# Editing a minibinder against a DUF6283 family protein

The target is a DUF6283 family protein from the Rhizobium/Agrobacterium group.

Target sequence: MAKKVVTVRETKVCSEEYGVTTVETSGAGAHAHRRKPCRECPWRMDVPTGVFPADAFRESAPTAYDGAMKTFGCHMNKTTSVATCAGFLLRHSDNNIGIRLSLTGERIDLDTVDAGGVPVYPSYREMAIANGVPADDPVLRQVRANTDVWDHAARKWVPCDEEGDDGYGRNRRSARISANGA

Starting binder: MILTAVYIYPPDYEPGEFEVIEEGGKPVIRFILDDDDDEKFSRALRAAINFAKNLDPEEVREYLQ

Predicted complex (target, then binder):
């Protein structure tokens, strides 16, 4: 049976307790991903903010840049999966080349990914701001403010702010009041 | 596929099973998961954060075996 090989490529220390680690995976399950946001996923709008330091979100922001090759890994307090985070897939799969290559090879199945009824930040930008990154921070400049979402019936990405069902719940439209006066 | 992740360094470090190899004169942590073992991955990743915080070339040599 083929084995999963994990190579740690880069580690950036963010605080006494946290760092951001870039890993490369190959072999069995190298394209593994979560189907729903985990209990403690920072992408969930219904979990406490500030658990991870703002610097960790700054260092991880390149995963959400247009054309990025790196993905955002799953986060749990006691156990971290060698798997791409479902919240990330829900919001940034359309602009991530690594994910699109995985889809081309049928190694990832976006039809299995949904929010599981929990509210998910509309993009990395909103998640980072909620966790202490200033809204005008230069690292967020290349993060898209709005993203396309995967439409399960059409099997393609569609604009998130369209009136149709986004397949991930109505988190962006239902969780945010119209821009009229905010 | 390359994963970028935020990981919590626990107050009680437990040693993980990993190897340290040299690439371009730098130590690189590598490990193999036989059966998709999230606990082993978590321990190895915490070890990588520890190396980044306390990188000492002579301590790293212990792992090159």
């Amino acid at each position: 049976m083929a084995k999963k090989v994990v190579t740690v490529r880069e580690t950036k220390v963010c605080s006494e307790e946290y760092g951001v680690t870039t890993v490369e995976t190959s072999g069995a399950g190298a394209h593994a991903h979560r189907r729903k946001p985990c209990r403690e996923c920072p992408w969930r709008m219904d979990v406490p903010t500030g658990v991870f330091p703002a610097d960790a979100f700054r260092e991880s922001a390149p995963t959400a840049y247009d054309g990025a090759m790196k993905t955002f890994g799953c986060h749990m307090n006691k156990t971290t999966s060698v798997a791409t985070c479902a919240g990330f897939l829900l919001r940034h799969s359309d602009n991530n080349i690594g994910i699109r290559l995985s889809l081309t090879g049928e190694r990832i199945d976006l039809d299995t990914v949904d929010a599981g009824g929990v509210p998910v930040y509309p993009s990395y930008r909103e998640m980072a701001i909620a966790n202490g990154v200033p809204a005008d921070d230069p690292v967020l400049r290349q993060v898209r403010a709005n993203t396309d979402v995967w439409d399960h019936a059409a099997r393609k990405w569609v604009p998130c702010d369209e009136e149709g069902d986004d397949g991930y719940g109505r988190n962006r439209r239902s969780a945010r009041i119209s821009a009229n006066g905010a | 596929m390359i994963l970028t992740a935020v990981y919590i360094y626990p107050p009680d470090y437990e040693p993980g099973e990993f190897e340290v190899i040299e690439e371009g004169g730098k130590p690189v942590i590598r490990f193999i998961l036989d059966d998709d073992d999230d606990e082993k991955f978590s321990r190895a990743l915490r070890a990588a954060i520890n190396f980044a915080k306390n990188l000492d070339p002579e301590e790293v040599r212990e792992y090159l075996q």

Every structure and outcome here is a computed prediction, not a laboratory measurement.

## The binder's helix and first strand

The K53->L mutant's affinity is estimated to be close to that of the starting design. In the binder's helix, lysine touches target V13 and hydrogen-bonds to the backbone of target E16. Leucine keeps only the V13 contact, suggesting that the hydrogen bond is dispensable. The edit is set aside.

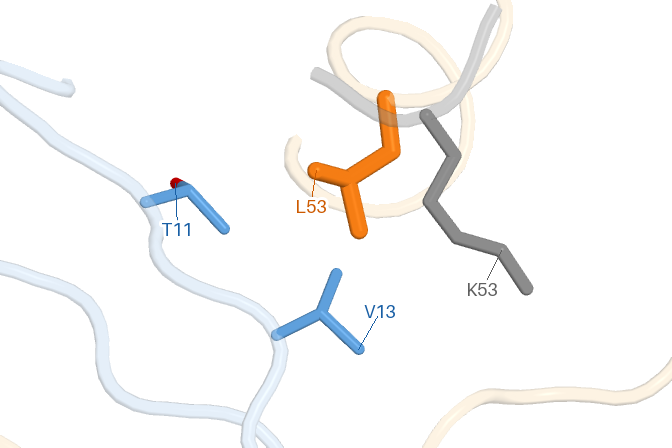
K53->L near target T11 and V13, with the old binder laid onto the new pose, the old side chain gray, the new one orange and target residues blue. The close-ups each come from a single predicted structure, whose polar contacts are dashed; the text counts only contacts that most of the models share.

The interaction made by the S42->Y mutant is predicted to keep the starting strength. The helix serine hydrogen-bonds to the backbone of target T80. The tyrosine cannot be placed reliably, so contacts do not explain the result. Serine stays.

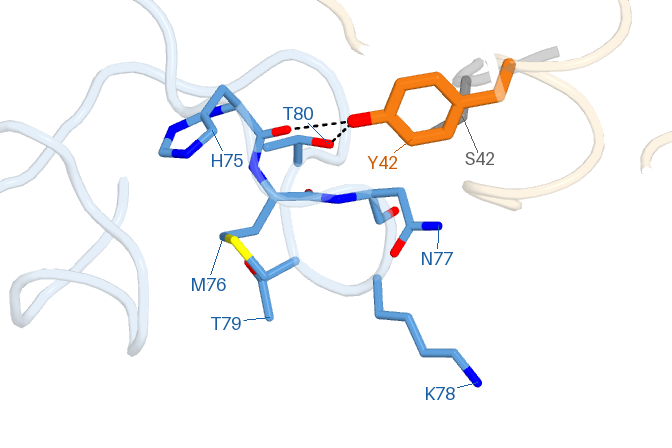
S42->Y beside the target stretch from H75 to T80.

Following A5->Q, predicted affinity decreases relative to the start. This first-strand alanine pairs with target T21, backbone to backbone. The mutant's pose is uncertain, but a longer side chain may crowd the paired strands. Alanine is retained.

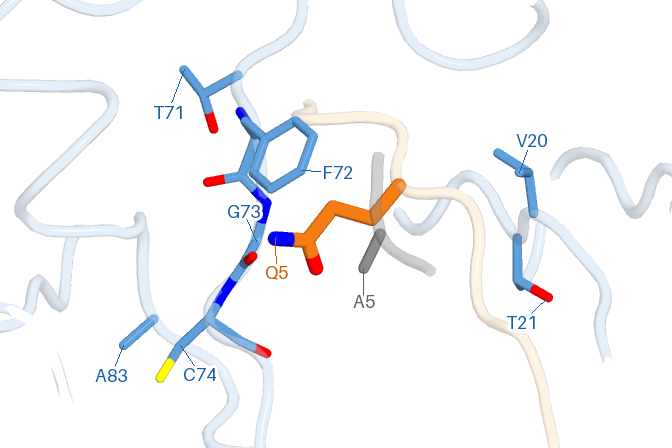
A5->Q laid onto the earlier pose, near target T21, T71, G73 and A83.

T4->Q/V6->I yields a binder modelled as equivalent to the start. In the first strand, glutamine preserves threonine's hydrogen bonds, while leaving target S60 and reaching V20 and K70. Isoleucine keeps valine's contacts with target F52 and A56, adds Y18 and F57, and loses H75. These exchanges may cancel out, and neither edit is kept.

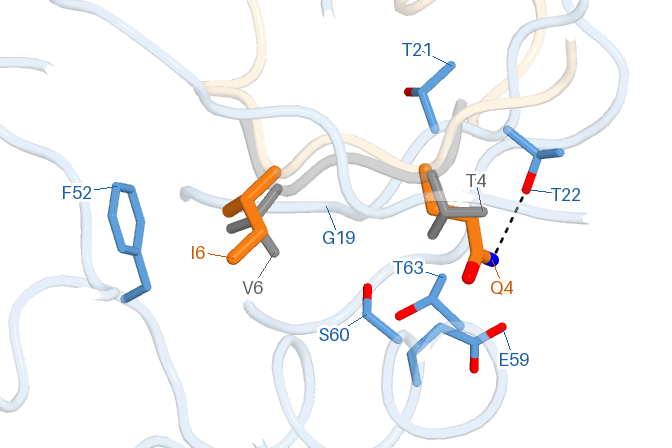
T4->Q/V6->I among target T22, F52, S60 and T63.

Once Y9->I/D35->E is made, the predicted interaction is strengthened. Isoleucine retains tyrosine's backbone pairing with target E17 and also meets V13 and Y18. Binder loop position 35 has no stable contact before or after. A branched, strand-favoring side chain plausibly suits position 9, but the edits' contributions cannot be separated. This mutant becomes the best design so far.

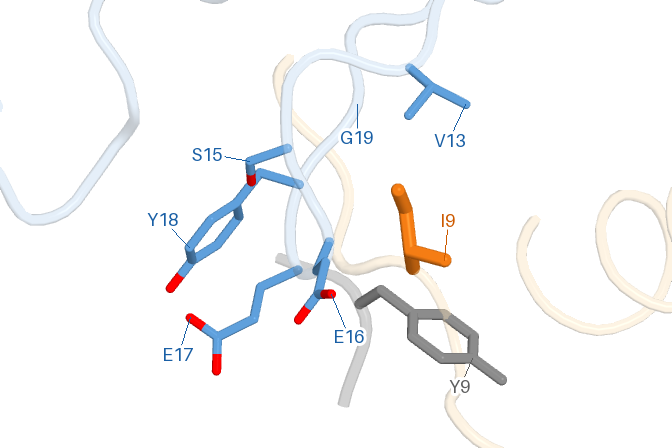
Y9->I beside target V13, E17 and Y18.

## The third strand and the loop beyond it

The L33->I mutant's estimated affinity is close to that of the best design so far. Either residue in the third strand pairs with the backbone of target K4 and rests against it, as befits a conservative exchange. Leucine remains.

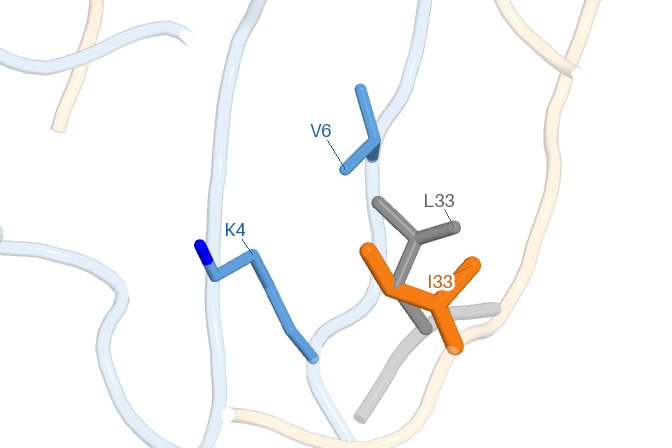
L33->I next to target K4 and V6.

The E35->R mutant's modelled interaction loses strength against the best design so far. Glutamate has no persistent partner, and arginine's placement is unreliable. Since both acidic residues are tolerated here, repulsion from target K3 and K4 is a possible cause. Glutamate is kept.

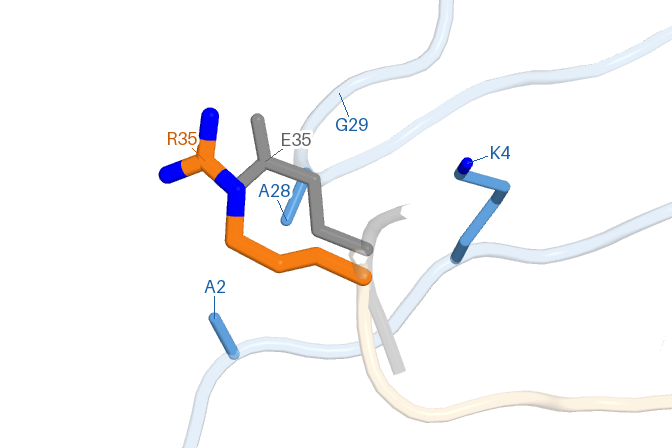
E35->R near target A2, K4, A28 and G29.

## The first strand and its flanking loops

Following P11->A, computed affinity increases over the best design so far. The loop proline makes no lasting contact, whereas alanine pairs with the backbone of target E17 and touches Y18. Alanine supplies the backbone NH that proline lacks, which may extend the pairing. The pose also shifts: binder L3 replaces M1 opposite target T25, and binder M1 reaches target L101 and R107. The edit is carried forward.

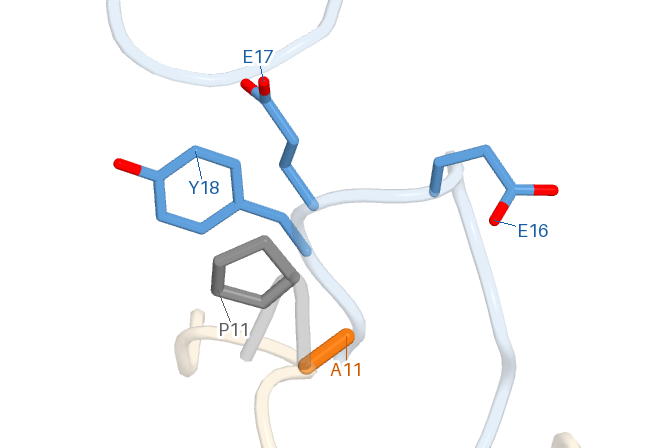
P11->A near target E16, E17 and Y18, with the old binder laid onto the new pose.

I2->H yields a binder predicted to match the best design so far. Histidine keeps isoleucine's contact with target E24 and adds S26, apparently to little effect in this loop. It is not adopted.

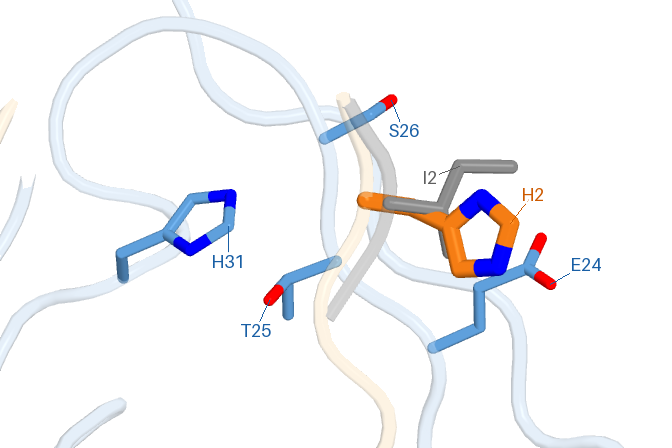
I2->H beside target E24, T25, S26 and H31.

Once A5->F is made, the modelled interaction is undermined. In the shifted pose, both residues pair with the backbone of target V23. The ring adds contacts with target T25 and V82 through T84, but binder Y7 loses its hydrogen bond to target A83. As with glutamine, extra bulk may disturb the neighbors, and alanine stays.

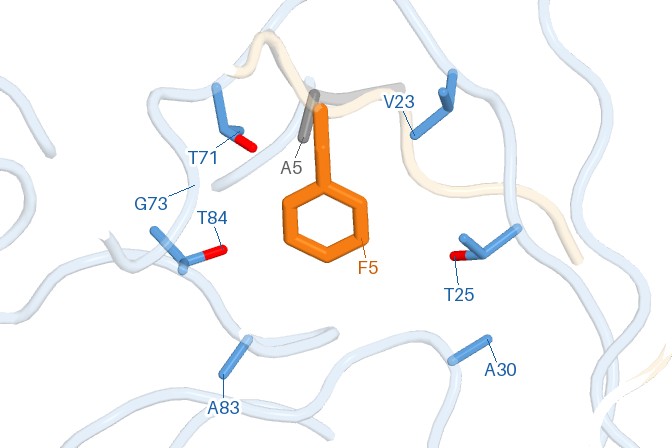
A5->F among target V23, T25, A83 and T84.

## The edges of the interface

The D34->N mutant's affinity is estimated to be lower than that of the best design so far. Aspartate ends the third strand with a salt bridge to target K3, while asparagine only grazes target M1, A2 and K3. The side chains are similar in size, which points to the lost charge. The edit is dropped.

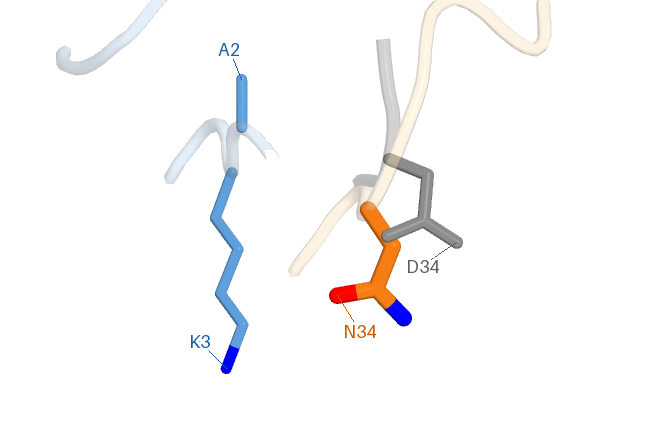
D34->N next to target A2 and K3.

The M1->N mutant's predicted interaction gains strength over the best design so far. Methionine lies against target H31, L101 and R107; asparagine keeps just the backbone hydrogen bond to H31. Elsewhere, binder R30 gains a hydrogen bond to target T7. A smaller polar residue may suit the chain end, though the contacts offer no clear explanation. The edit is kept.

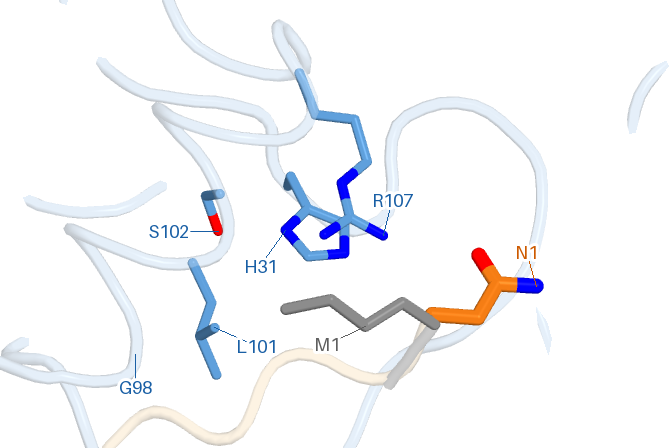
M1->N near target H31, L101 and R107.

Following I49->V, expected affinity increases relative to the best design so far. Valine retains isoleucine's contacts with target T11 and G19 but gives up T21, while binder K53 comes against target E16. The shorter side chain may let the helix settle more comfortably. Valine is carried forward.

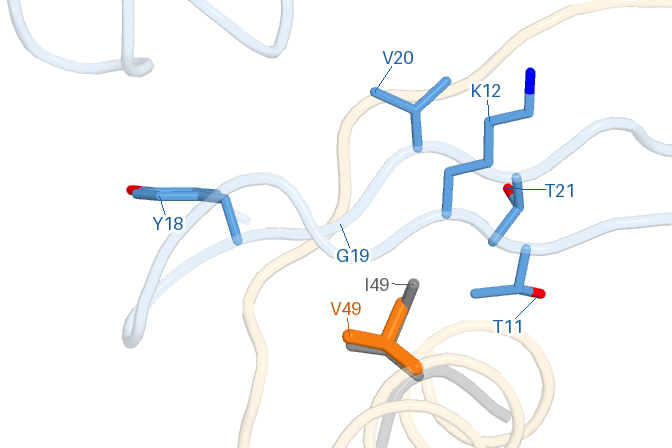
I49->V facing target T11, G19 and T21.

L3->H yields a binder computed to be equivalent to the best design so far. Like leucine, histidine pairs with target T25 and touches H31. It also reaches target A30 and T71, yet added contacts need not mean added strength. Leucine stays.

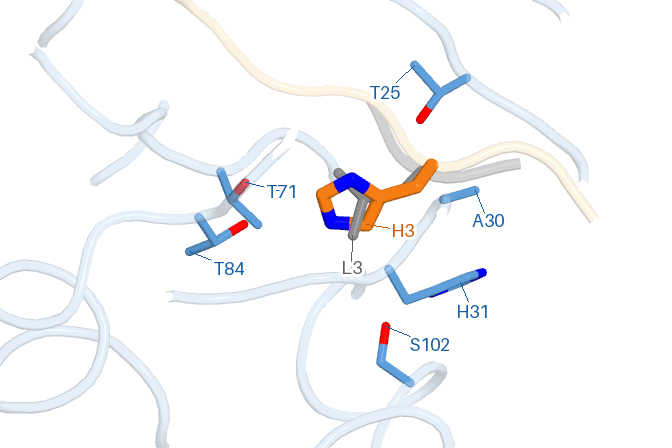
L3->H among target T25, A30, H31 and T71.

Once I2->H is made in this updated binder, the predicted interaction is preserved. Histidine again adds target S26 to the existing E24 contact, and isoleucine is again retained.

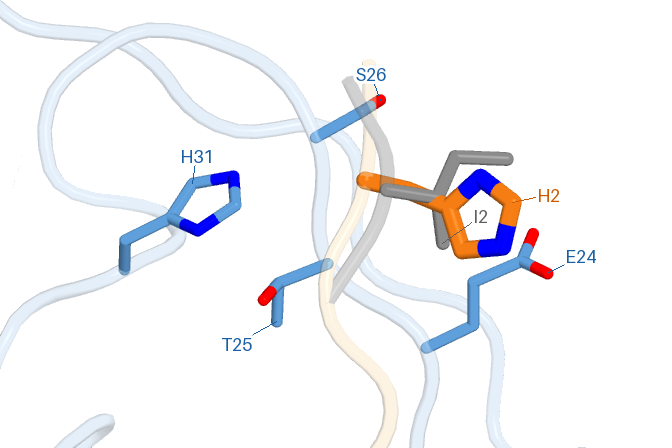
I2->H alongside target E24, S26 and H31.

The E39->Q mutant's affinity is estimated to be near that of the best design so far. The helix glutamate only brushes target T79, whereas glutamine hydrogen-bonds to it. Competition with water may limit that bond's value. The edit is set aside.

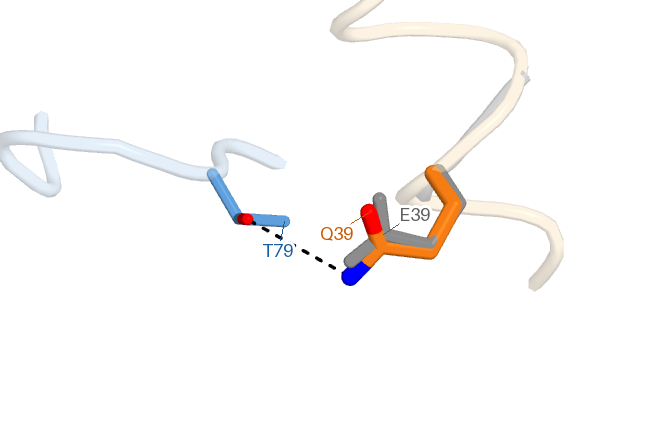
E39->Q beside target T79.

## The amino terminus and third strand

The I2->H/L33->I mutant's modelled interaction loses strength against the best design so far. Histidine adds a hydrogen bond to target E24 and touches S26, while binder I33 keeps leucine's contacts with target K4 and V6. However, binder N1 loses its bond to target H31, and binder I32 leaves target V5. Each edit is neutral in its earlier tests, so small disturbances may be accumulating. Neither is kept.

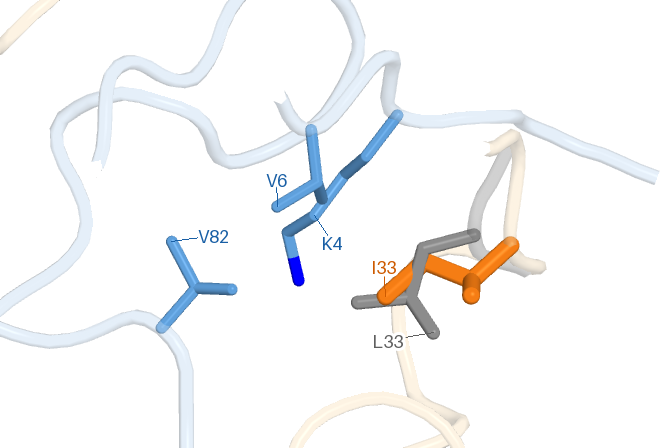
L33->I near target K4, V6 and V82.

Following F31->M, predicted affinity decreases from that of the best design so far. Backbone pairing with target V6 survives, but methionine fails to reproduce the ring's packing there, and binder L33 no longer rests against target K4. The rigid ring probably helps seat this strand. Phenylalanine remains.

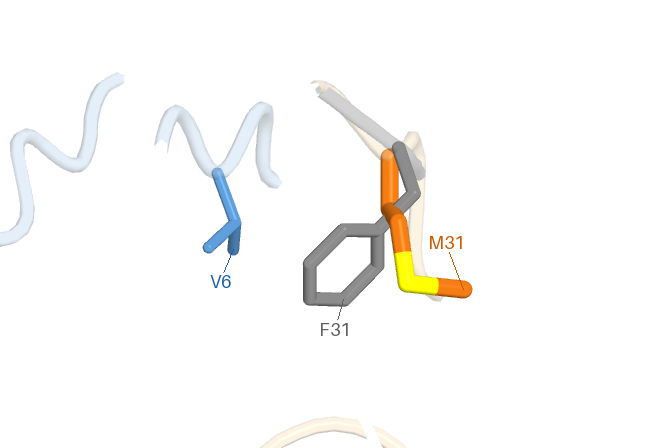
F31->M next to target V6.

## The whole interface

The best design overall carries M1->N/Y9->I/P11->A/D35->E/I49->V. It is predicted to bind far better than the start, with a confidently modelled interface.

Final binder: NILTAVYIIPADYEPGEFEVIEEGGKPVIRFILDEDDDEKFSRALRAAVNFAKNLDPEEVREYLQ

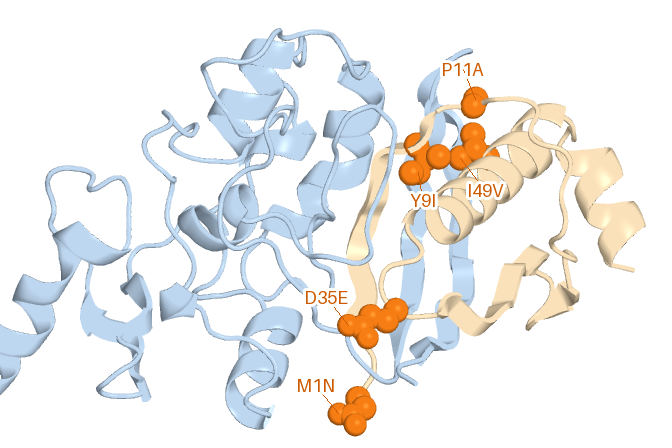
The final complex, with the target pale blue, the binder pale orange and side chains that differ from the start as orange spheres.

The predictions favor a binder that pairs its strands with the target's backbone. Binder residues 3 to 11 run along target T25 to E17, while binder T4 and V6 also pair with target T71. Within this stretch, alanine is preferred to bulkier residues at position 5 and to proline at position 11. Binder I8 lies against aromatic target residues, and I9 is favored in combination with E35.

Along target K3 to V8, the predictions favor the binder's aromatic F31 and negatively charged D34. In the binder's helix, F41 and L45 supply hydrophobic contacts, and valine is preferred to isoleucine at position 49. Asparagine is preferred to methionine at position 1.

The binder edits to avoid, on these predictions, are bulk at position 5, methionine at 31, loss of charge at 34, arginine at 35 and the pair I2->H/L33->I. Extra contacts from binder positions 2, 3 and 39 bring no predicted gain on their own.